The target is a MaoC-like domain-containing protein from Actinomycetes.

Target sequence: MTTSPRSQAASAPPPGPVVLDVTPDLVARWADVVDDHNPLHLDPQFAAGTPFGAPIAHGSLVFALACDAAQAAGAGDGTLAVRFTAPVPVGSRLVVGTGPDGAPDVRCGADQPVRVTLTRRSTS

Starting nanobody, numbered sequentially along its chain: QVQLQESGGGLVQAGGSLRLSCAASGNLADIDEVGWYRQAPGKEREFVAAIMWTGRTYYADSVKGRFTISRDNAKNTVYLQMNSLKPEDTAVYYCASDFGEYWGQGTQVTVSS

The predicted pose of the binder on its target:
């Protein structure tokens, strides 16, 4: 099966969906990068008392993942606005695709833990 | 930087009610998540409740049905309504935002038997 190449006039083709496992190791490494070791993110015993059953990822980590996806889709000059609608527990599998407006579409099962809006610069 | 200030703590008899307030610097409508935590003497801090900017709420099992978290963007404040209080609810209560990134100073709640 052959497919025609897409036109590459101004940007690379959008990537397909990316599956990202939010592992304890990933979150622990992120805690070191941002110097945020709150037990909410790192301590399973603390998390056992929450309705999530697991520690939750830093918001900044989820934001960084959304930015990476937007950059891969060729939106490097754009501005991302990210609003969190649910926590992302450690152990979650995120599926990051491209929404109808080119913004990252971040899914966790049937849930959408962030809403992402992309504003591109005008070319005029 | 988010700054948070709790108020409304105090002494109350068992079975009574209190309403805690968490006043936010800046615009609460731009803060995605606010949570309440508590720490009793000699114990570790524990989660109580959280509210998202969408209105979605979460509760610890120990407070579900007794406590209600709410937000009022016009007053720039998140509330914790605590009903049917028990002595084991005695603690310093903290509000925090952005999944524990910013914390208030805490307010003492003491429930007498």
């Amino acid at each position: 099966m052959t497919t025609s190449p897409r036109s590459q006039a101004a940007s690379a083709p959008p990537p397909g969906p990316v599956v990202l496992d939010v592992t304890p190791d990933l979150v622990a490494r992120w805690a070191d990068v941002v110097d945020d070791h709150n037990p909410l993110h790192l301590d399973p015993q603390f998390a056992a008392g929450t309705p999530f059953g697991a520690p939750i990822a830093h918001g900044s980590l989820v934001f960084a993942l959304a930015c990476d996806a937007a950059q891969a889709a060729g939106a490097g000059d754009g501005t991302l606005a990210v609003r969190f609608t649910a926590p992302v527990p450690v152990g979650s599998r995120l599926v990051v695709g491209t929404g109808p407006d080119g913004a990252p579409d971040v899914r966790c099962g049937a849930d959408q833990p962030v809403r992402v809006t992309l504003t591109r610069r005008s070319t005029s | 930087q988010v700054q948070l200030q709790e108020s409304g703590g105090g002494l109350v008899q068992a079975g009574g009610s209190l309403r805690l307030s968490c006043a936010a610097s800046g615009n609460l409508a731009d803060i995605d998540e606010v949570g309440w935590y508590r720490q009793a003497p000699g114990k570790e801090r524990e989660f109580v409740a959280a509210i998202m900017w969408t209105g979605r709420t979460y509760y610890a099992d120990s407070v579900k049905g007794r406590f209600t978290i709410s937000r009022d963007n016009a007053k720039n404040t998140v509330y914790l309504q605590m009903n049917s209080l028990k002595p084991e609810d005695t603690a310093v209560y903290y509000c925090a935002s952005d999944f524990g990134e910013y914390w208030g100073q805490g307010t003492q709640v003491t429930v007498s038997s």

All structures and binding effects described here are computed predictions, not measurements.

The first mutant has asparagine in place of Asp32 in CDR1 and tyrosine in place of Trp53 in CDR2. It ranks higher than the starting design and becomes the baseline. Asn32 gives up a salt bridge to target Arg83 but hydrogen-bonds to the backbone of Val82 as well as Phe84. Its amide can donate hydrogen bonds, which a carboxylate cannot. Tyr53 loses tryptophan's packing on target Thr85 and Arg115 but adds a hydrogen bond to Arg83, which now forms a salt bridge with binder Asp30. Either mutation could account for the gain.

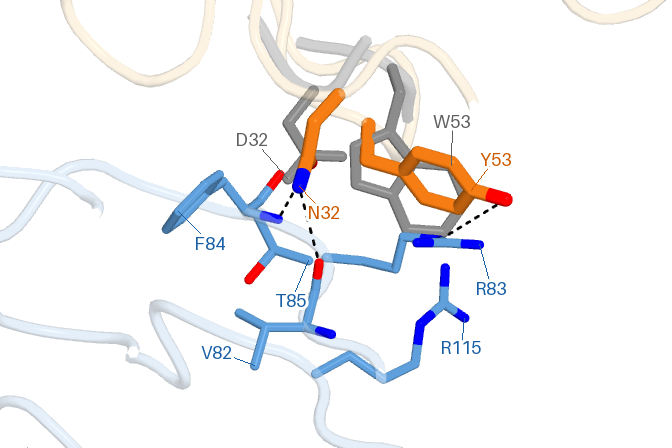
Positions 32 and 53 near target Val82, Arg83 and Phe84, with old side chains gray, new ones orange and target residues blue. Each close-up shows one of several predicted models, with close polar atoms joined by dashes; the discussion ignores those that don't recur across predictions.

Aspartate in place of Asn32, with serine in place of Arg56 in CDR2, ranks far lower. No reliable pose emerges. Serine cannot keep Arg56's salt bridge to target Asp111, and aspartate lacks the amide donor, so both may contribute.

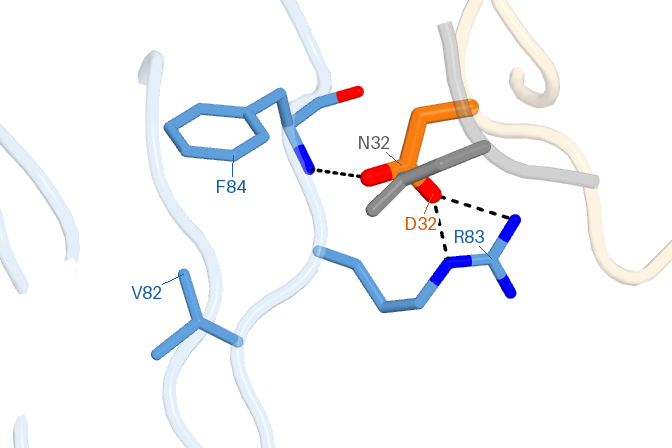
Aspartate in place of Asn32, beside target Val82, Arg83 and Phe84.

With valine in place of Asn32 and arginine in place of Tyr53, the nanobody is a much poorer predicted binder. Its placement is uncertain. Valine's side chain cannot hydrogen-bond to the target strand, and arginine would bring positive charge toward target Arg83.

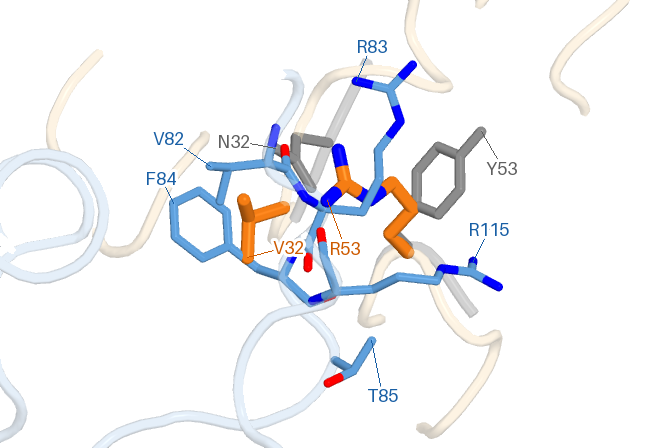
Valine at 32 and arginine at 53, laid onto the baseline pose near target Arg83 and Phe84.

The calculation favors asparagine in place of Thr54 in CDR2, and this mutant becomes the baseline. Both residues pack against target Thr85, so the contacts do not explain the gain.

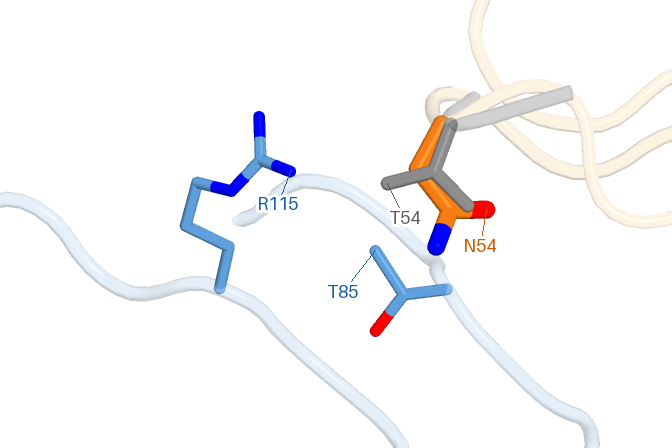
Asparagine in place of Thr54, with target Thr85 and Arg115.

Glutamine in place of Tyr53 is strongly disfavored. The model finds no dependable pose. Glutamine can hydrogen-bond, but it lacks the flat ring that tyrosine rests against target Arg83, suggesting that polarity alone is insufficient.

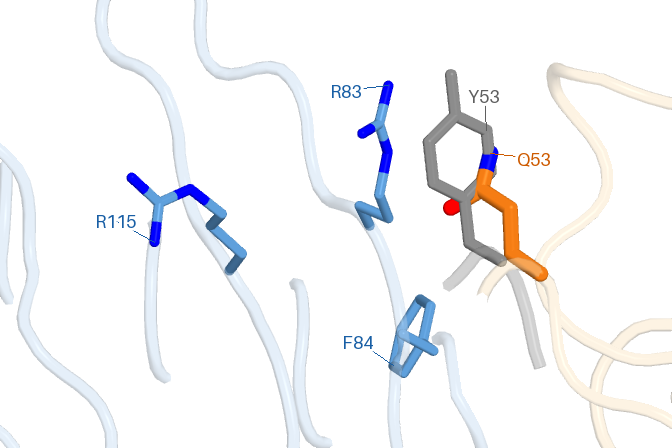
Glutamine in place of Tyr53, near target Arg83, Phe84 and Arg115.

Next come leucine in place of Arg56 and asparagine in place of Phe99 in CDR3, which together rank far lower. The pose is unresolved. In the baseline, Arg56 pairs with target Asp111 and hydrogen-bonds to the Thr85 backbone, while Phe99 packs against target Ile56, Phe84 and Pro87. Losing either the charge or the hydrophobic ring could be responsible.

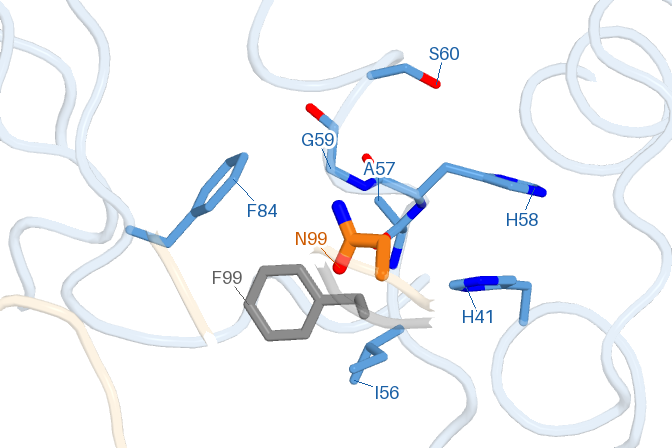
Asparagine at 99, laid onto the baseline pose near target His41, Ile56 and Phe84.

Glutamine in place of Asn32 plus alanine in place of Met52 in CDR2 makes a far poorer predicted binder. No convincing complex forms. The longer glutamine may misplace the amide, while alanine is probably too short to cover target Phe84 through Pro87 as methionine does.

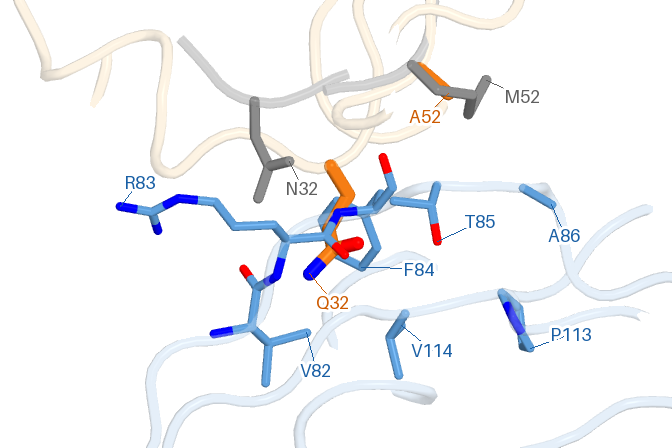
Glutamine at 32 and alanine at 52, laid onto the baseline pose along target Val82 to Ala86.

A mutant with isoleucine in place of Tyr53 ranks much lower. It cannot be placed with confidence. Isoleucine offers neither a ring nor a hydroxyl to target Arg83, so hydrophobic bulk alone also seems inadequate.

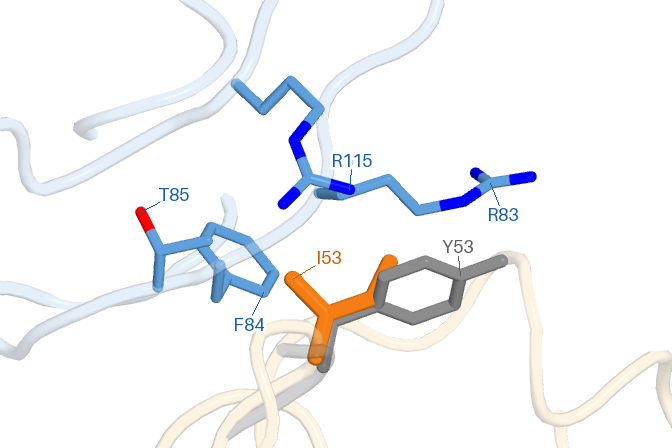
Isoleucine at 53, laid onto the baseline pose near target Arg83 and Phe84.

Arginine in place of Glu33 in CDR1, combined with valine in place of Gly100 in CDR3, is heavily disfavored. The nanobody adopts a different pose. Glu33 packs on target Phe84, whereas Arg33 hydrogen-bonds to the backbone of target Phe52. Gly100 only grazes target Asp36 and Asn38, and valine makes no consistent contact.

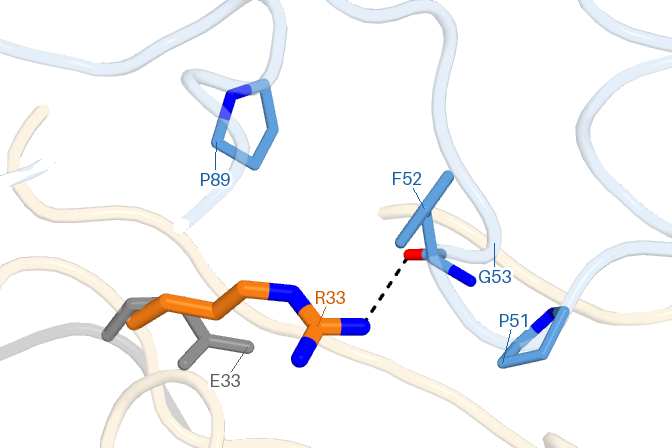
Arginine in place of Glu33 near target Pro51 and Phe52, with the old binder laid onto the new pose.

The mutant carrying arginine in place of Tyr53 and aspartate in place of Asn54 ranks far below the baseline. Arg53 sits close to target Arg83, where the like charges probably repel, and Asp54 loses the packing on Thr85. The pose shifts, breaking binder Asp30's salt bridge and Asn32's hydrogen bond to target Val82.

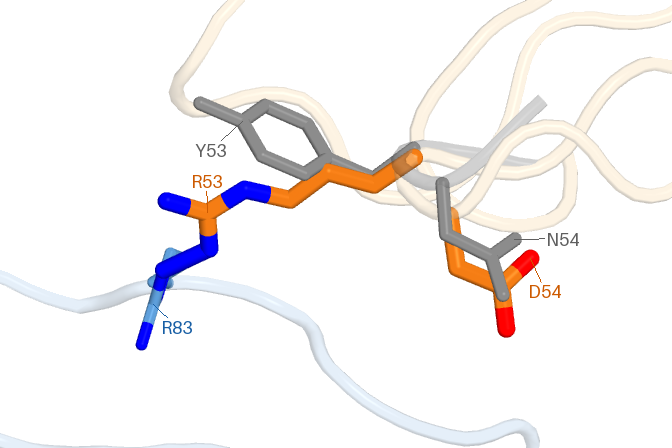
Arginine at 53 and aspartate at 54 with target Arg83, the old binder laid onto the new pose.

Serine in place of Asn32 gives a much poorer predicted binder. It keeps the hydrogen bond to the target Phe84 backbone but loses the one to Val82, along with the packing on Arg83 and Phe84. Serine appears too short to span this stretch of strand.

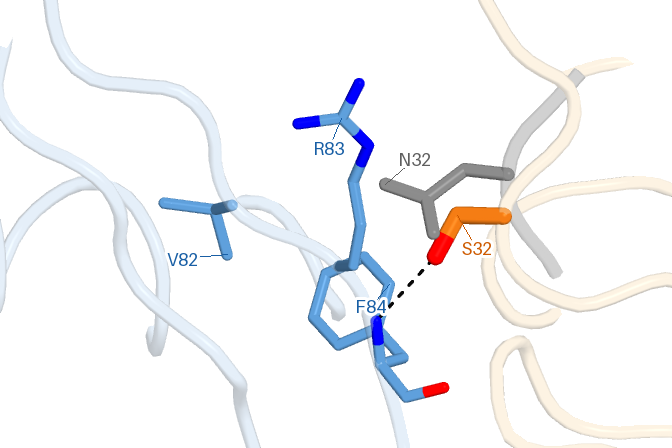
Serine in place of Asn32, beside target Val82, Arg83 and Phe84.

The calculation strongly disfavors histidine in place of Tyr58 in CDR2. No trustworthy pose results. Tyrosine packs against target Pro51, Phe52 and Pro87, a nonpolar patch that the smaller, more polar imidazole probably suits less well.

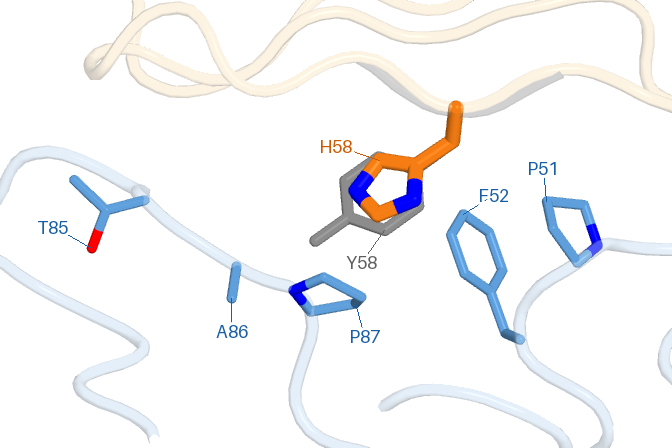
Histidine at 58, laid onto the baseline pose near target Pro51, Phe52 and Pro87.

Phenylalanine in place of Tyr58, together with glutamine in place of Phe99, ranks lower. Phe58 keeps tyrosine's packing partners. Gln99 still touches target Ile56 and Phe84 and adds hydrogen bonds to the backbone of Ala57 and Val88, but it loses the Pro87 packing and the backbone hydrogen bond to His41. Position 99 is the likelier cause, since the contacts change there.

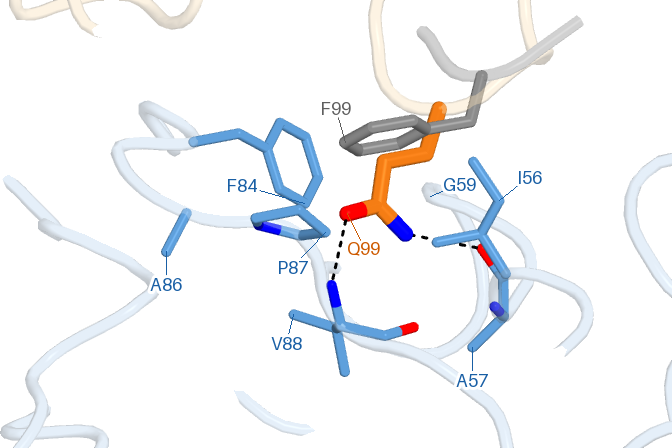
Glutamine in place of Phe99, among target Ile56, Ala57, Phe84, Pro87 and Val88.

On its own, arginine in place of Glu33 ranks far lower. The pose again differs, with Arg33 bonding to the backbone of target Phe52 instead of packing on Phe84. This mutation is therefore enough to displace the nanobody without Val100, perhaps because a long, positive side chain fits poorly in the original pose.

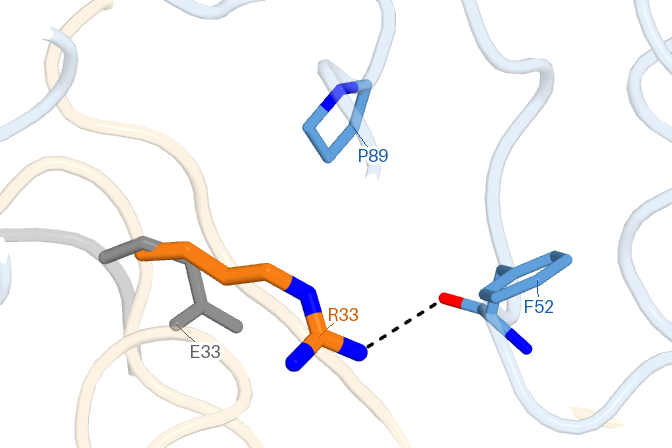
Arginine in place of Glu33 near target Phe52 and Pro89, with the old binder laid onto the new pose.

Leucine in place of Asn32 and histidine in place of Gly100 yield a far poorer predicted binder. The docking is uncertain. Leucine cannot reproduce the amide's hydrogen bonds, and histidine adds bulk near target Asp36 and Asn38, but their effects cannot be separated.

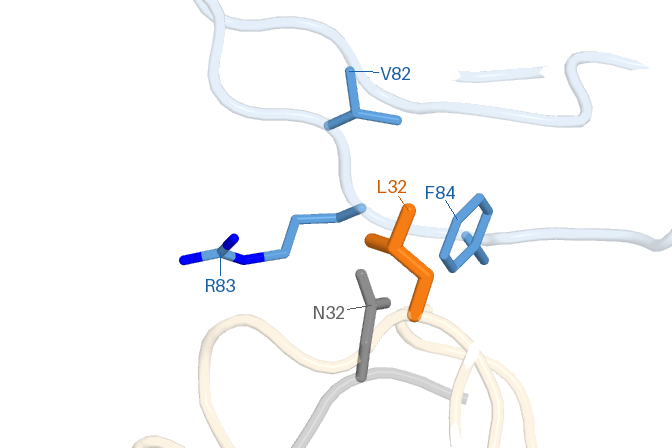
Leucine at 32, laid onto the baseline pose beside target Val82, Arg83 and Phe84.

With phenylalanine in place of Tyr58 and asparagine in place of Gly100, the mutant ranks higher and becomes the baseline. Phe58 still packs on target Pro51, Phe52 and Pro87, so the hydroxyl looks dispensable. Asn100 packs against target Asn38 and hydrogen-bonds to it, where glycine makes only a glancing contact. That plausibly explains the gain, although neither mutation is tested alone.

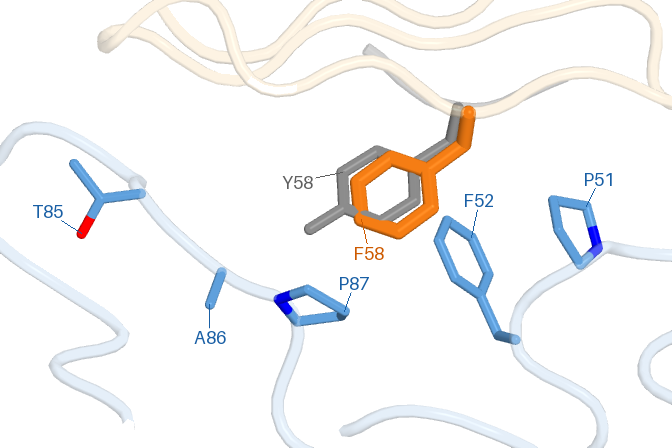
Phenylalanine in place of Tyr58, with target Pro51, Phe52 and Pro87.

Histidine in place of Asn32, paired with arginine in place of Phe58, is strongly disfavored. The model settles on no reliable pose. Histidine may not match the amide's geometry along the target strand, and arginine would put a charge on the nonpolar patch around target Phe52.

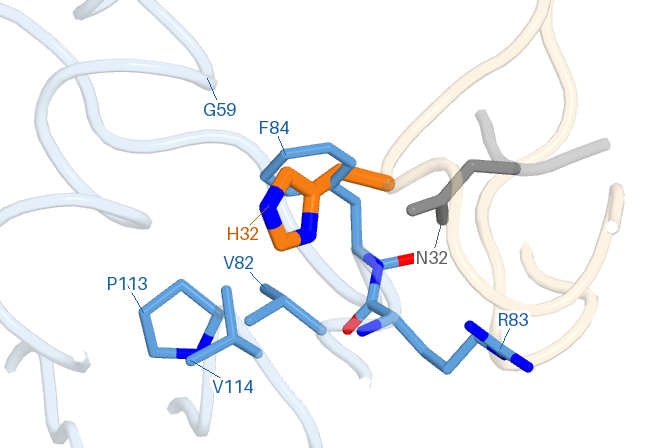
Histidine at 32, laid onto the baseline pose near target Val82, Arg83 and Phe84.

Tyrosine in place of Asn32 ranks far lower. Its pose is also uncertain. The large ring probably cannot fit where asparagine lies against the backbone of target Val82 and Phe84.

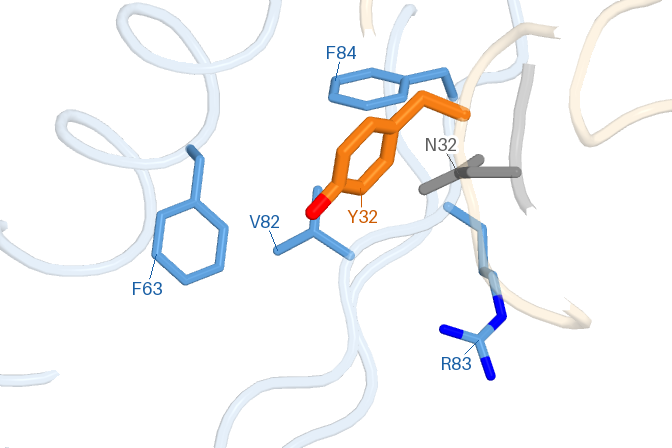
Tyrosine at 32, laid onto the baseline pose near target Phe63, Val82, Arg83 and Phe84.

The best design overall carries Asn32, Tyr53, Asn54, Phe58 and Asn100. It is a far better predicted binder than the starting nanobody, and its interface is modelled with confidence.

Final sequence: QVQLQESGGGLVQAGGSLRLSCAASGNLADINEVGWYRQAPGKEREFVAAIMYNGRTFYADSVKGRFTISRDNAKNTVYLQMNSLKPEDTAVYYCASDFNEYWGQGTQVTVSS

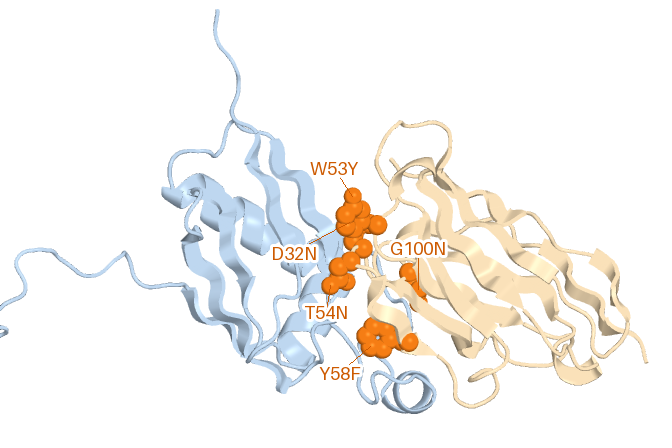
The final complex, with the target pale blue, the binder pale orange and side chains that differ from the start as orange spheres.

The predictions favor a binder that closely follows the target strand from Val82 to Phe84. Asparagine at binder position 32 hydrogen-bonds to that backbone, and every mutant replacing it ranks far lower, though only serine and tyrosine are tested alone. Target Arg83 is best met by an aromatic ring with a hydrogen-bonding group, Tyr53, supported by the negative charge of Asp30. Binder Glu33 packs on target Phe84, while Met52 and Asn54 cover Thr85.

Nonpolar rings are favored at binder position 58, against target Pro51, Phe52 and Pro87, and at 99, against target Ile56, Phe84 and Pro87. Framework residues Tyr37 and Phe47 extend the packing over target Phe46 and Thr50 to Phe52. The favored design also keeps Arg56 opposite target Asp111 and offers Asn100 to target Asn38, though neither contribution is isolated.

The calculation argues against arginine at binder position 33, nonaromatic or positively charged residues at 53, a change of size or loss of the amide at 32, and more polar substitutes for the rings at 58 and 99.